Scientist: A glycine lies amid the hydrophobic side chains of this site, in a helix of a LuxR family transcriptional regulator from Clostridiaceae. We start from a 64-residue minibinder.

Target: MIIENKKKEKLNETSSDYKIKKIIFFGLLLTNEKFNLTIRETQVLFEKYYRNSNGNEIAQKLNISQQTVKTHIKNVYSKLGVNSLKECRDLLKELLEKKD

Starting binder: SERQEWIDFLPEMLREVLPPSPRAEALERRHVERIRAGENPRRVFRDAMIEAEALAREIIAAAQ

Backbone model:
């Protein structure tokens, strides 16, 4: 019982720390002037990467068409210098791991 | 407007990091007010995220 509770508390602390690092890094990346993402591109990237939303969910939340979501994603990839979702994830993961 | 979209988005991101509290609400209000006053939203966002990280780590440390 006690050992199980301590493992649960430690896992929650680790998850909270990782979540804080991830969202803070993401916020700093989204606002980085080098990439110059528009507010809509920022919102779409946040939904897709942080919240793991699919295109339909993003379109509904932002009140835009699915085609517009696809266009925003394409523009984000171009501005980040990547060509796919996998490359985007790999870039973001790499940048997160290098954050001091 | 684009400025209003930044104003709406900043609290959404802060609430992903910070639980509700008077300090979190004050942090949010101060930074939203900076955007309304005409400051560059990207700079305000950056400052807000830095403050939010510090507050979130205080909250975690206090819970131990």
């Amino acid at each position: 019982m006690i050992i199980e509770n301590k493992k649960k508390e430690k896992l929650n602390e680790t998850s909270s720390d990782y979540k804080i690092k991830k969202i803070i890094f993401f916020g700093l990346l989204l606002t980085n002037e080098k990439f110059n993402l528009t507010i809509r591109e920022t919102q779409v990237l946040f939904e897709k990467y942080y919240r793991n939303s699919n295109g339909n969910e993003i379109a509904q939340k932002l009140n835009i068409s699915q085609q517009t979501v696809k266009t925003h994603i394409k523009n984000v990839y171009s501005k980040l210098g990547v060509n796919s979702l996998k490359e985007c994830r790999d870039l973001l993961k790499e940048l997160l791991e290098k954050k001091d | 407007s684009e400025r209003q979209e930044w104003i709406d988005f900043l609290p959404e991101m802060l609430r992903e990091v910070l639980p509700p509290s008077p300090r979190a609400e004050a942090l949010e209000r101060r930074h939203v007010e900076r955007i309304r006053a005409g400051e560059n939203p990207r700079r305000v966002f950056r400052d807000a995220m830095i403050e939010a990280e510090a507050l979130a780590r205080e909250i975690i440390a206090a819970a131990q």

How do they fit together?

Colleague: All the structures and binding effects here come from computation, with nothing measured. That glycine is the target's G27. Binder helix 1 runs along target I23, I39 and F46, while helix 3 follows I20, I24, G27, L28 and T31. Each round compares a replacement in the binder with the current lead, initially the starting design.

Scientist: What does I60V do, in helix 3?

Colleague: Predicted affinity is about the same. Isoleucine rests against target I20, while valine, one carbon smaller, touches S16 instead. One contact is traded for another, and the lead stays.

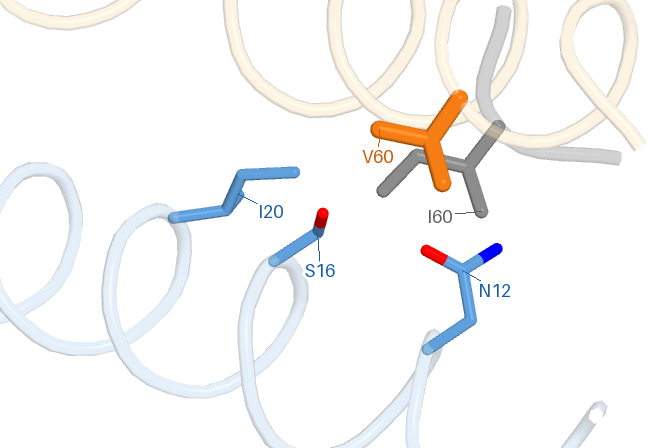
I60V near target S16 and I20, with the old side chain gray, the new one orange and target residues blue. In every panel, a dashed line is a polar contact in that particular model; the text follows the consensus of the predictions, so the two can differ.

Scientist: And E2D, at the start of helix 1?

Colleague: Computed binding holds level. Both acids only graze target I39, so shortening this peripheral side chain probably changes little.

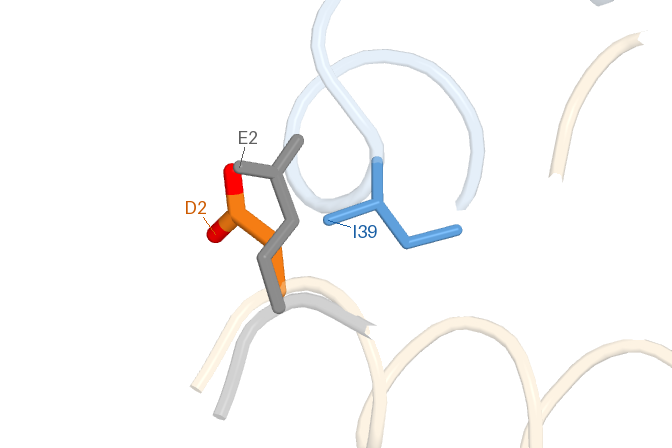
E2D beside target I39.

Scientist: What about R42Y in helix 3?

Colleague: The predicted effect is neutral. Arginine donates a hydrogen bond to the backbone of target L37, in a loop. Tyrosine gives that up and lies against L30 and T31, which may compensate.

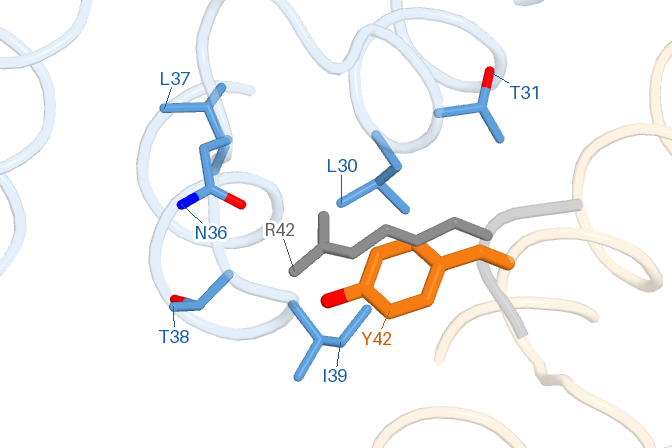
R42Y with target L30, T31 and L37.

Scientist: E53K reverses a charge on the same helix. How does it fare?

Colleague: It matches the lead in silico. Either side chain leans on target I24, presumably through its carbon stem, a contact that needs no particular charge.

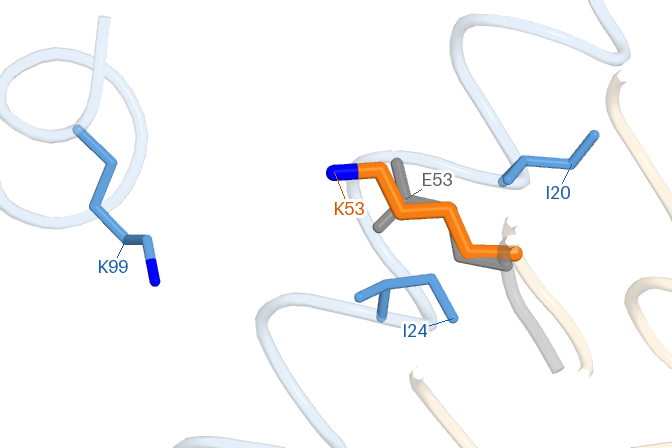
E53K near target I20, I24 and K99.

Scientist: And R57Y, a turn further along?

Colleague: Predicted affinity hardly moves. Arginine's salt bridge to target D17 gives way to a hydrogen bond from tyrosine, which also lies against D17 and I20. It looks like an even exchange.

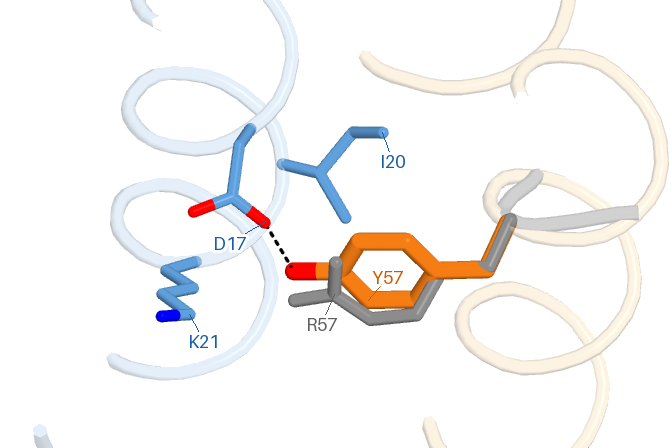
R57Y with target D17, I20 and K21.

Scientist: What happens with R42A?

Colleague: Computed binding is essentially unchanged. Alanine cannot hydrogen-bond to the target's L37 backbone and only brushes L30 and T31. Contacts elsewhere shift both ways, and this design seems able to spare the arginine.

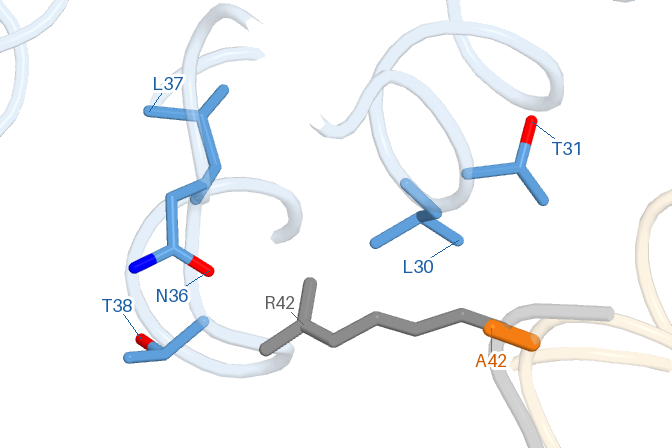
R42A near target L30, T31 and L37.

Scientist: How about E12D in helix 1?

Colleague: It performs like the lead in silico. Glutamate forms salt bridges with target R51 and K61. The shorter aspartate keeps only the R51 bridge, and both sit near the like-charged E47. The K61 pairing appears dispensable.

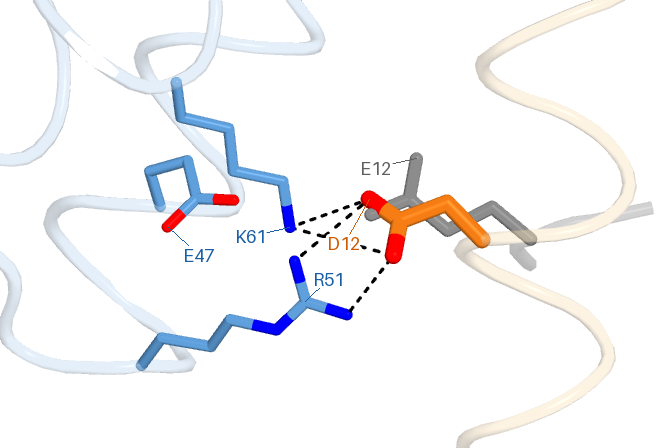
E12D among target E47, R51 and K61.

Scientist: And R57E?

Colleague: The predicted effect is again neutral. The salt bridge to target D17 disappears, and glutamate finds no lasting partner. That bridge probably contributes little, as is common where water competes for the charges.

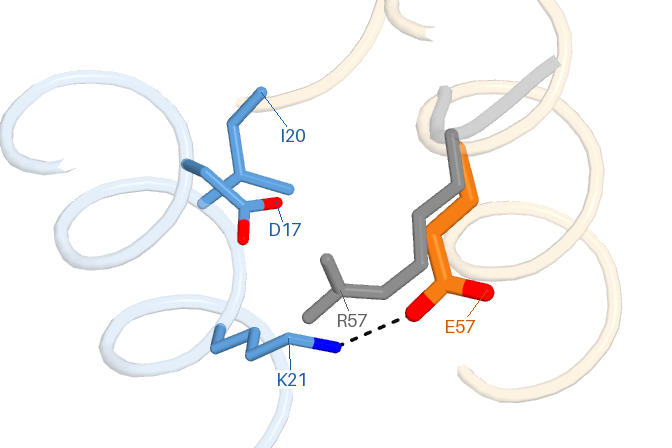
R57E near target D17, I20 and K21.

Scientist: What does W6F do in helix 1?

Colleague: Computed binding goes up. Tryptophan contacts target I39, whereas phenylalanine reaches both I39 and L30, and binder M49 picks up target L28. The smaller ring may settle more easily between these aliphatic side chains. This becomes the current lead.

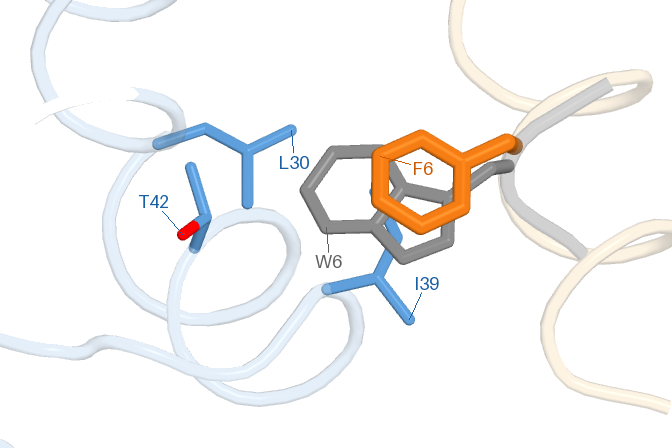
W6F with target L30, I39 and T42.

Scientist: And I60V, now alongside F6?

Colleague: This time it is predicted to stabilize the complex. Here isoleucine touches target S16 and I20, and valine keeps only S16. Elsewhere, binder V17 gains target I24 while binder R46 loses L28. The contacts don't explain the gain well, but the same replacement was neutral earlier, so its effect seems to depend on the background. The current lead now carries W6F and I60V.

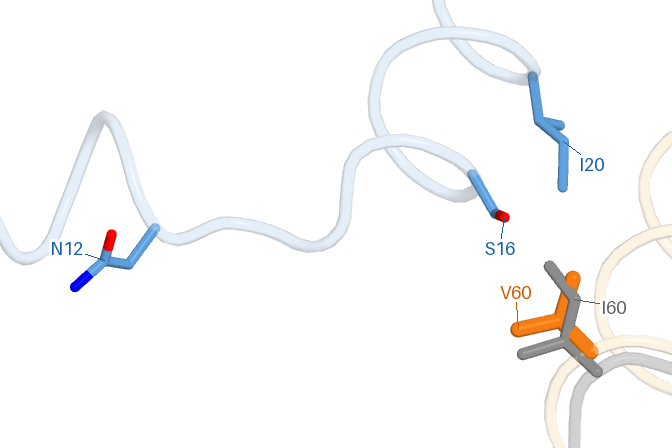
I60V in the F6 design, near target S16 and I20.

Scientist: What about R46H in helix 3?

Colleague: Predicted affinity stays about where it is. Arginine touches target T31, and histidine touches both T31 and L28. The added contact brings no clear benefit, so R46 remains.

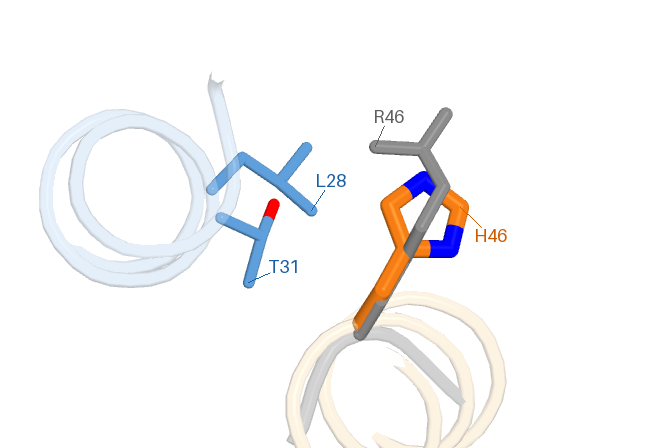
R46H beside target L28 and T31.

Scientist: F6Y adds a hydroxyl to the ring. What follows?

Colleague: Computed binding is steady. Tyrosine lies against target L30 and I39 just as phenylalanine does. Either six-membered ring seems to suit the spot, and the lead keeps F6.

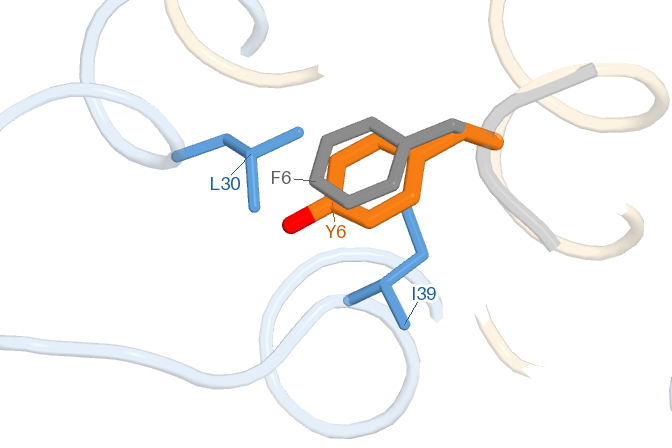
F6Y with target L30 and I39.

Scientist: And E16Y, further along helix 1?

Colleague: It is predicted to destabilize the complex severely. Glutamate lies against target I23, F46 and Y50 and forms a salt bridge with R51. Tyrosine keeps those neighbours and hydrogen-bonds to R51, but has no charge, and binder E12 loses its own bridge to R51. The likely cost is leaving that arginine without its acidic partners. E16 stays.

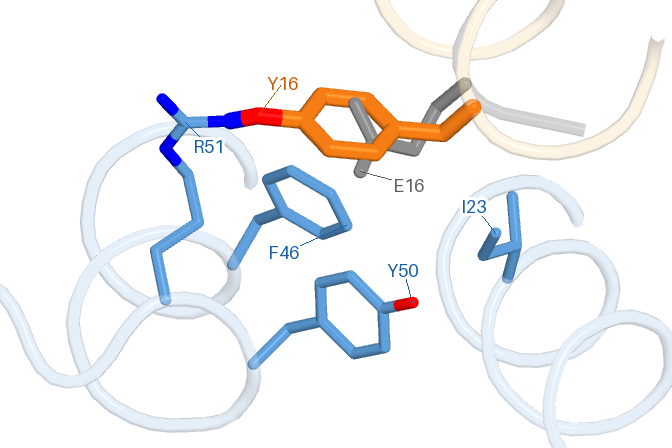
E16Y with target I23, F46, Y50 and R51.

Scientist: How does M13F fare, on the same helix?

Colleague: It outperforms the lead in silico by a wide margin. Methionine contacts target I23, F26 and F46, and phenylalanine holds all of these while also reaching G27. Glycine has no side chain, so it leaves room on the helix surface that a flat ring can plausibly fill, with aromatic neighbours alongside. Binder E53 also gains a salt bridge to target K99. M13F joins W6F and I60V in the current lead.

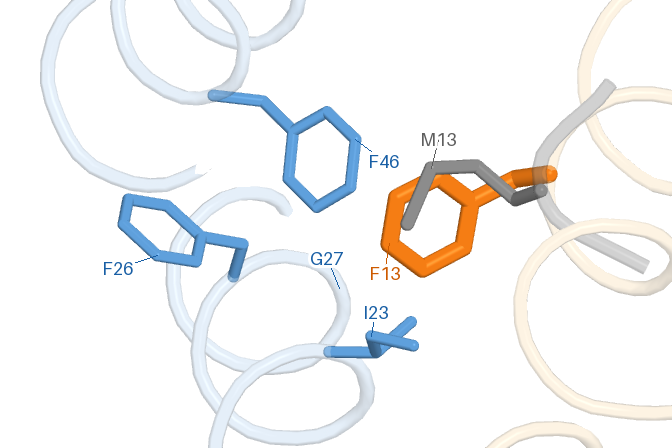
M13F among target I23, F26, G27 and F46.

Scientist: What about R57K?

Colleague: The predicted effect is negligible. In this lead, arginine rests on target I20, near the like-charged K99, while lysine only skims D17 and I20. As with tyrosine and glutamate, the position seems tolerant. R57 is kept.

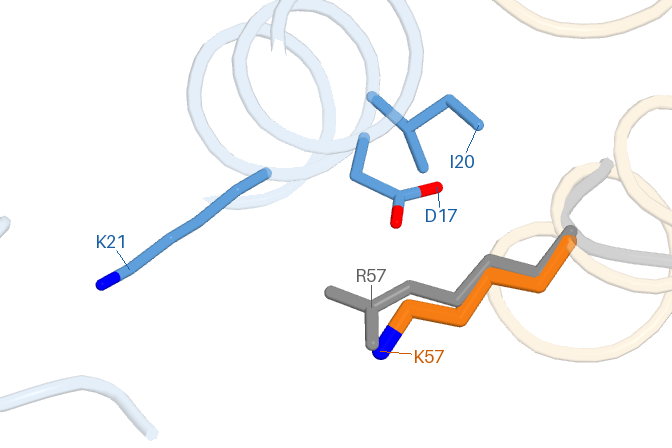
R57K near target D17, I20 and K21.

Scientist: And its neighbour in helix 3, with A56V?

Colleague: Computed binding goes down sharply. Both residues touch target I20, but with valine, binder F13 loses target F26 and F46, and binder E16 loses F46 too. The branched side chain may act as a wedge, shifting the binder and loosening helix 1. Alanine stays.

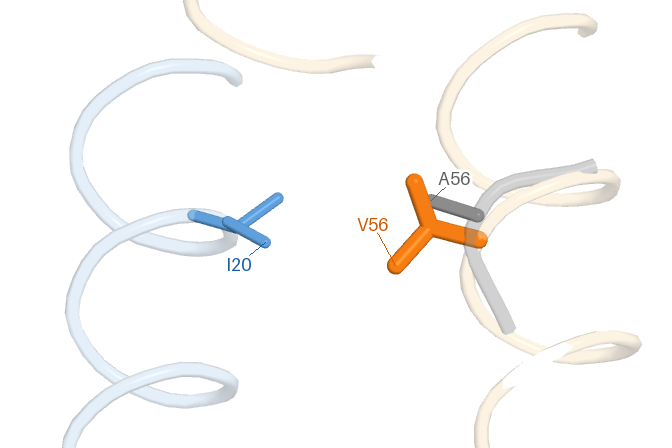
A56V beside target I20, with the old binder laid onto the new pose.

Scientist: What does R42N do?

Colleague: Predicted affinity is much lower. In this lead, arginine hydrogen-bonds to the target backbone at both L30 and L37 and touches T31. Asparagine makes only glancing contact with L30 and T31, and the bridge from binder E53 to target K99 also goes. The lead keeps R42.

Scientist: Why, when alanine and tyrosine are tolerated there?

Colleague: Those replacements are in the starting design, where arginine bonds only to L37. It may matter more in the later interface, or asparagine may be especially unsuitable. These comparisons can't separate the two.

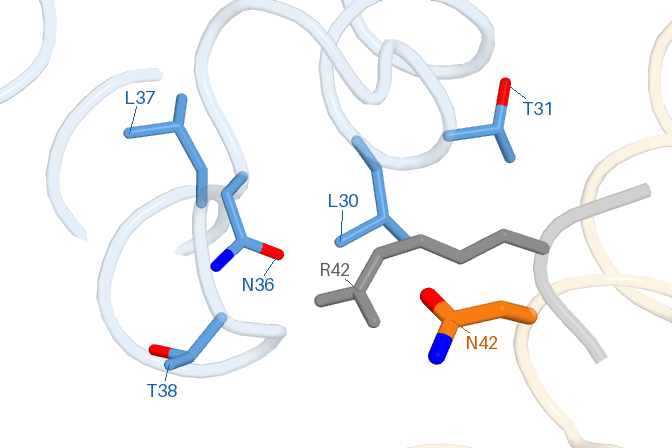
R42N near target L30, T31 and L37.

Scientist: And F13I?

Colleague: It underperforms heavily in silico. Isoleucine keeps target I23 and F26 but loses G27 and F46, and binder E16 also comes off F46. Being hydrophobic is evidently not enough: methionine reaches F46, phenylalanine reaches G27 as well, and the short, branched isoleucine reaches neither. F13 remains.

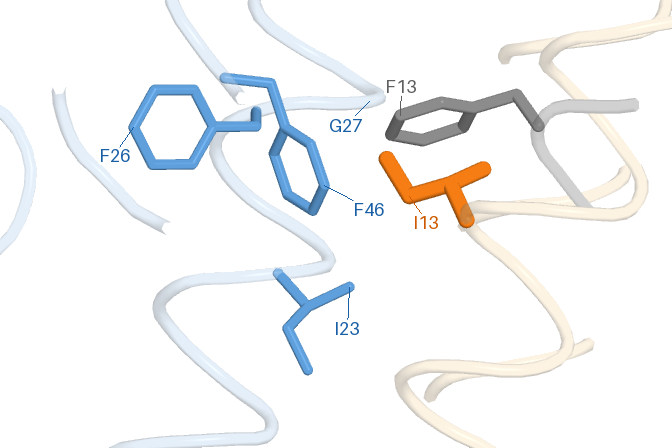
F13I among target I23, F26, G27 and F46.

Scientist: What about M49L in helix 3?

Colleague: Computed binding shows no real change. Leucine covers target I24, G27 and L28 as methionine does, so either seems to fit. The lead keeps M49.

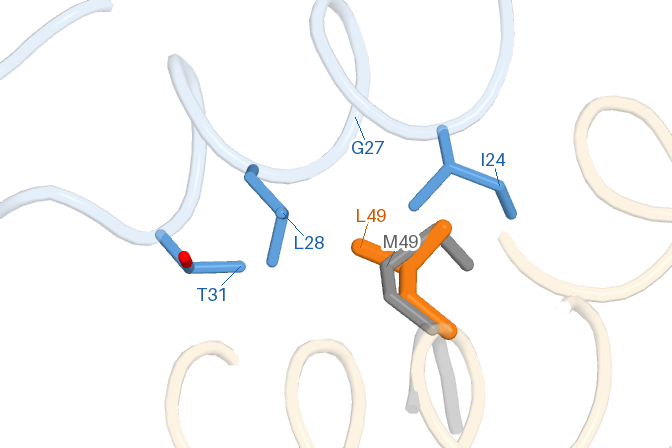
M49L with target I24, G27, L28 and T31.

Scientist: Which design comes out best overall?

Colleague: The one carrying W6F, M13F and I60V. Its predicted affinity is far higher than that of the starting design, and its interface is modelled with confidence.

Final binder: SERQEFIDFLPEFLREVLPPSPRAEALERRHVERIRAGENPRRVFRDAMIEAEALAREIVAAAQ

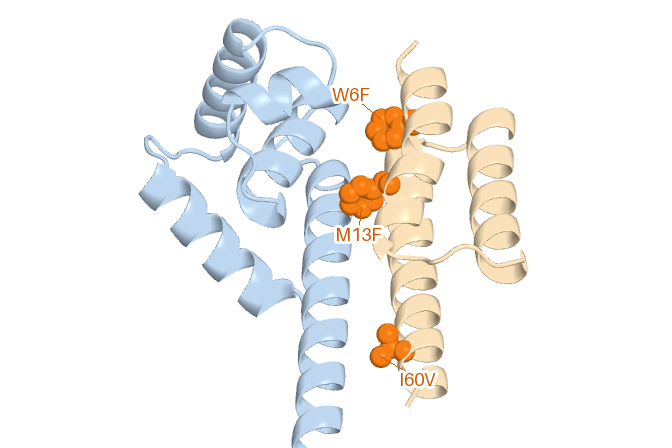
The final complex, with the target pale blue, the binder pale orange and the side chains that differ from the start as orange spheres.

Scientist: So what does this target want from a binder?

Colleague: The predictions favor an aromatic face on helix 1. Phenylalanine at binder position 13 matters most among the gains, spanning target I23, F26, G27 and F46. Position 6 suits phenylalanine or tyrosine against L30 and I39, supported by binder F9. Position 16 favors glutamate, paired with target R51.

On helix 3, they favor methionine or leucine at 49 over target G27, a small alanine at 56 against I20, and arginine at 42 reaching the target backbone, at least in the final interface. Valine at 60 helps once F6 is present. Positions 2, 12, 46, 53 and 57 tolerate the replacements tried.

The choices to avoid, by these predictions, are a short branched side chain at 13, trading the charge at 16 for tyrosine, added bulk at 56 and asparagine at 42.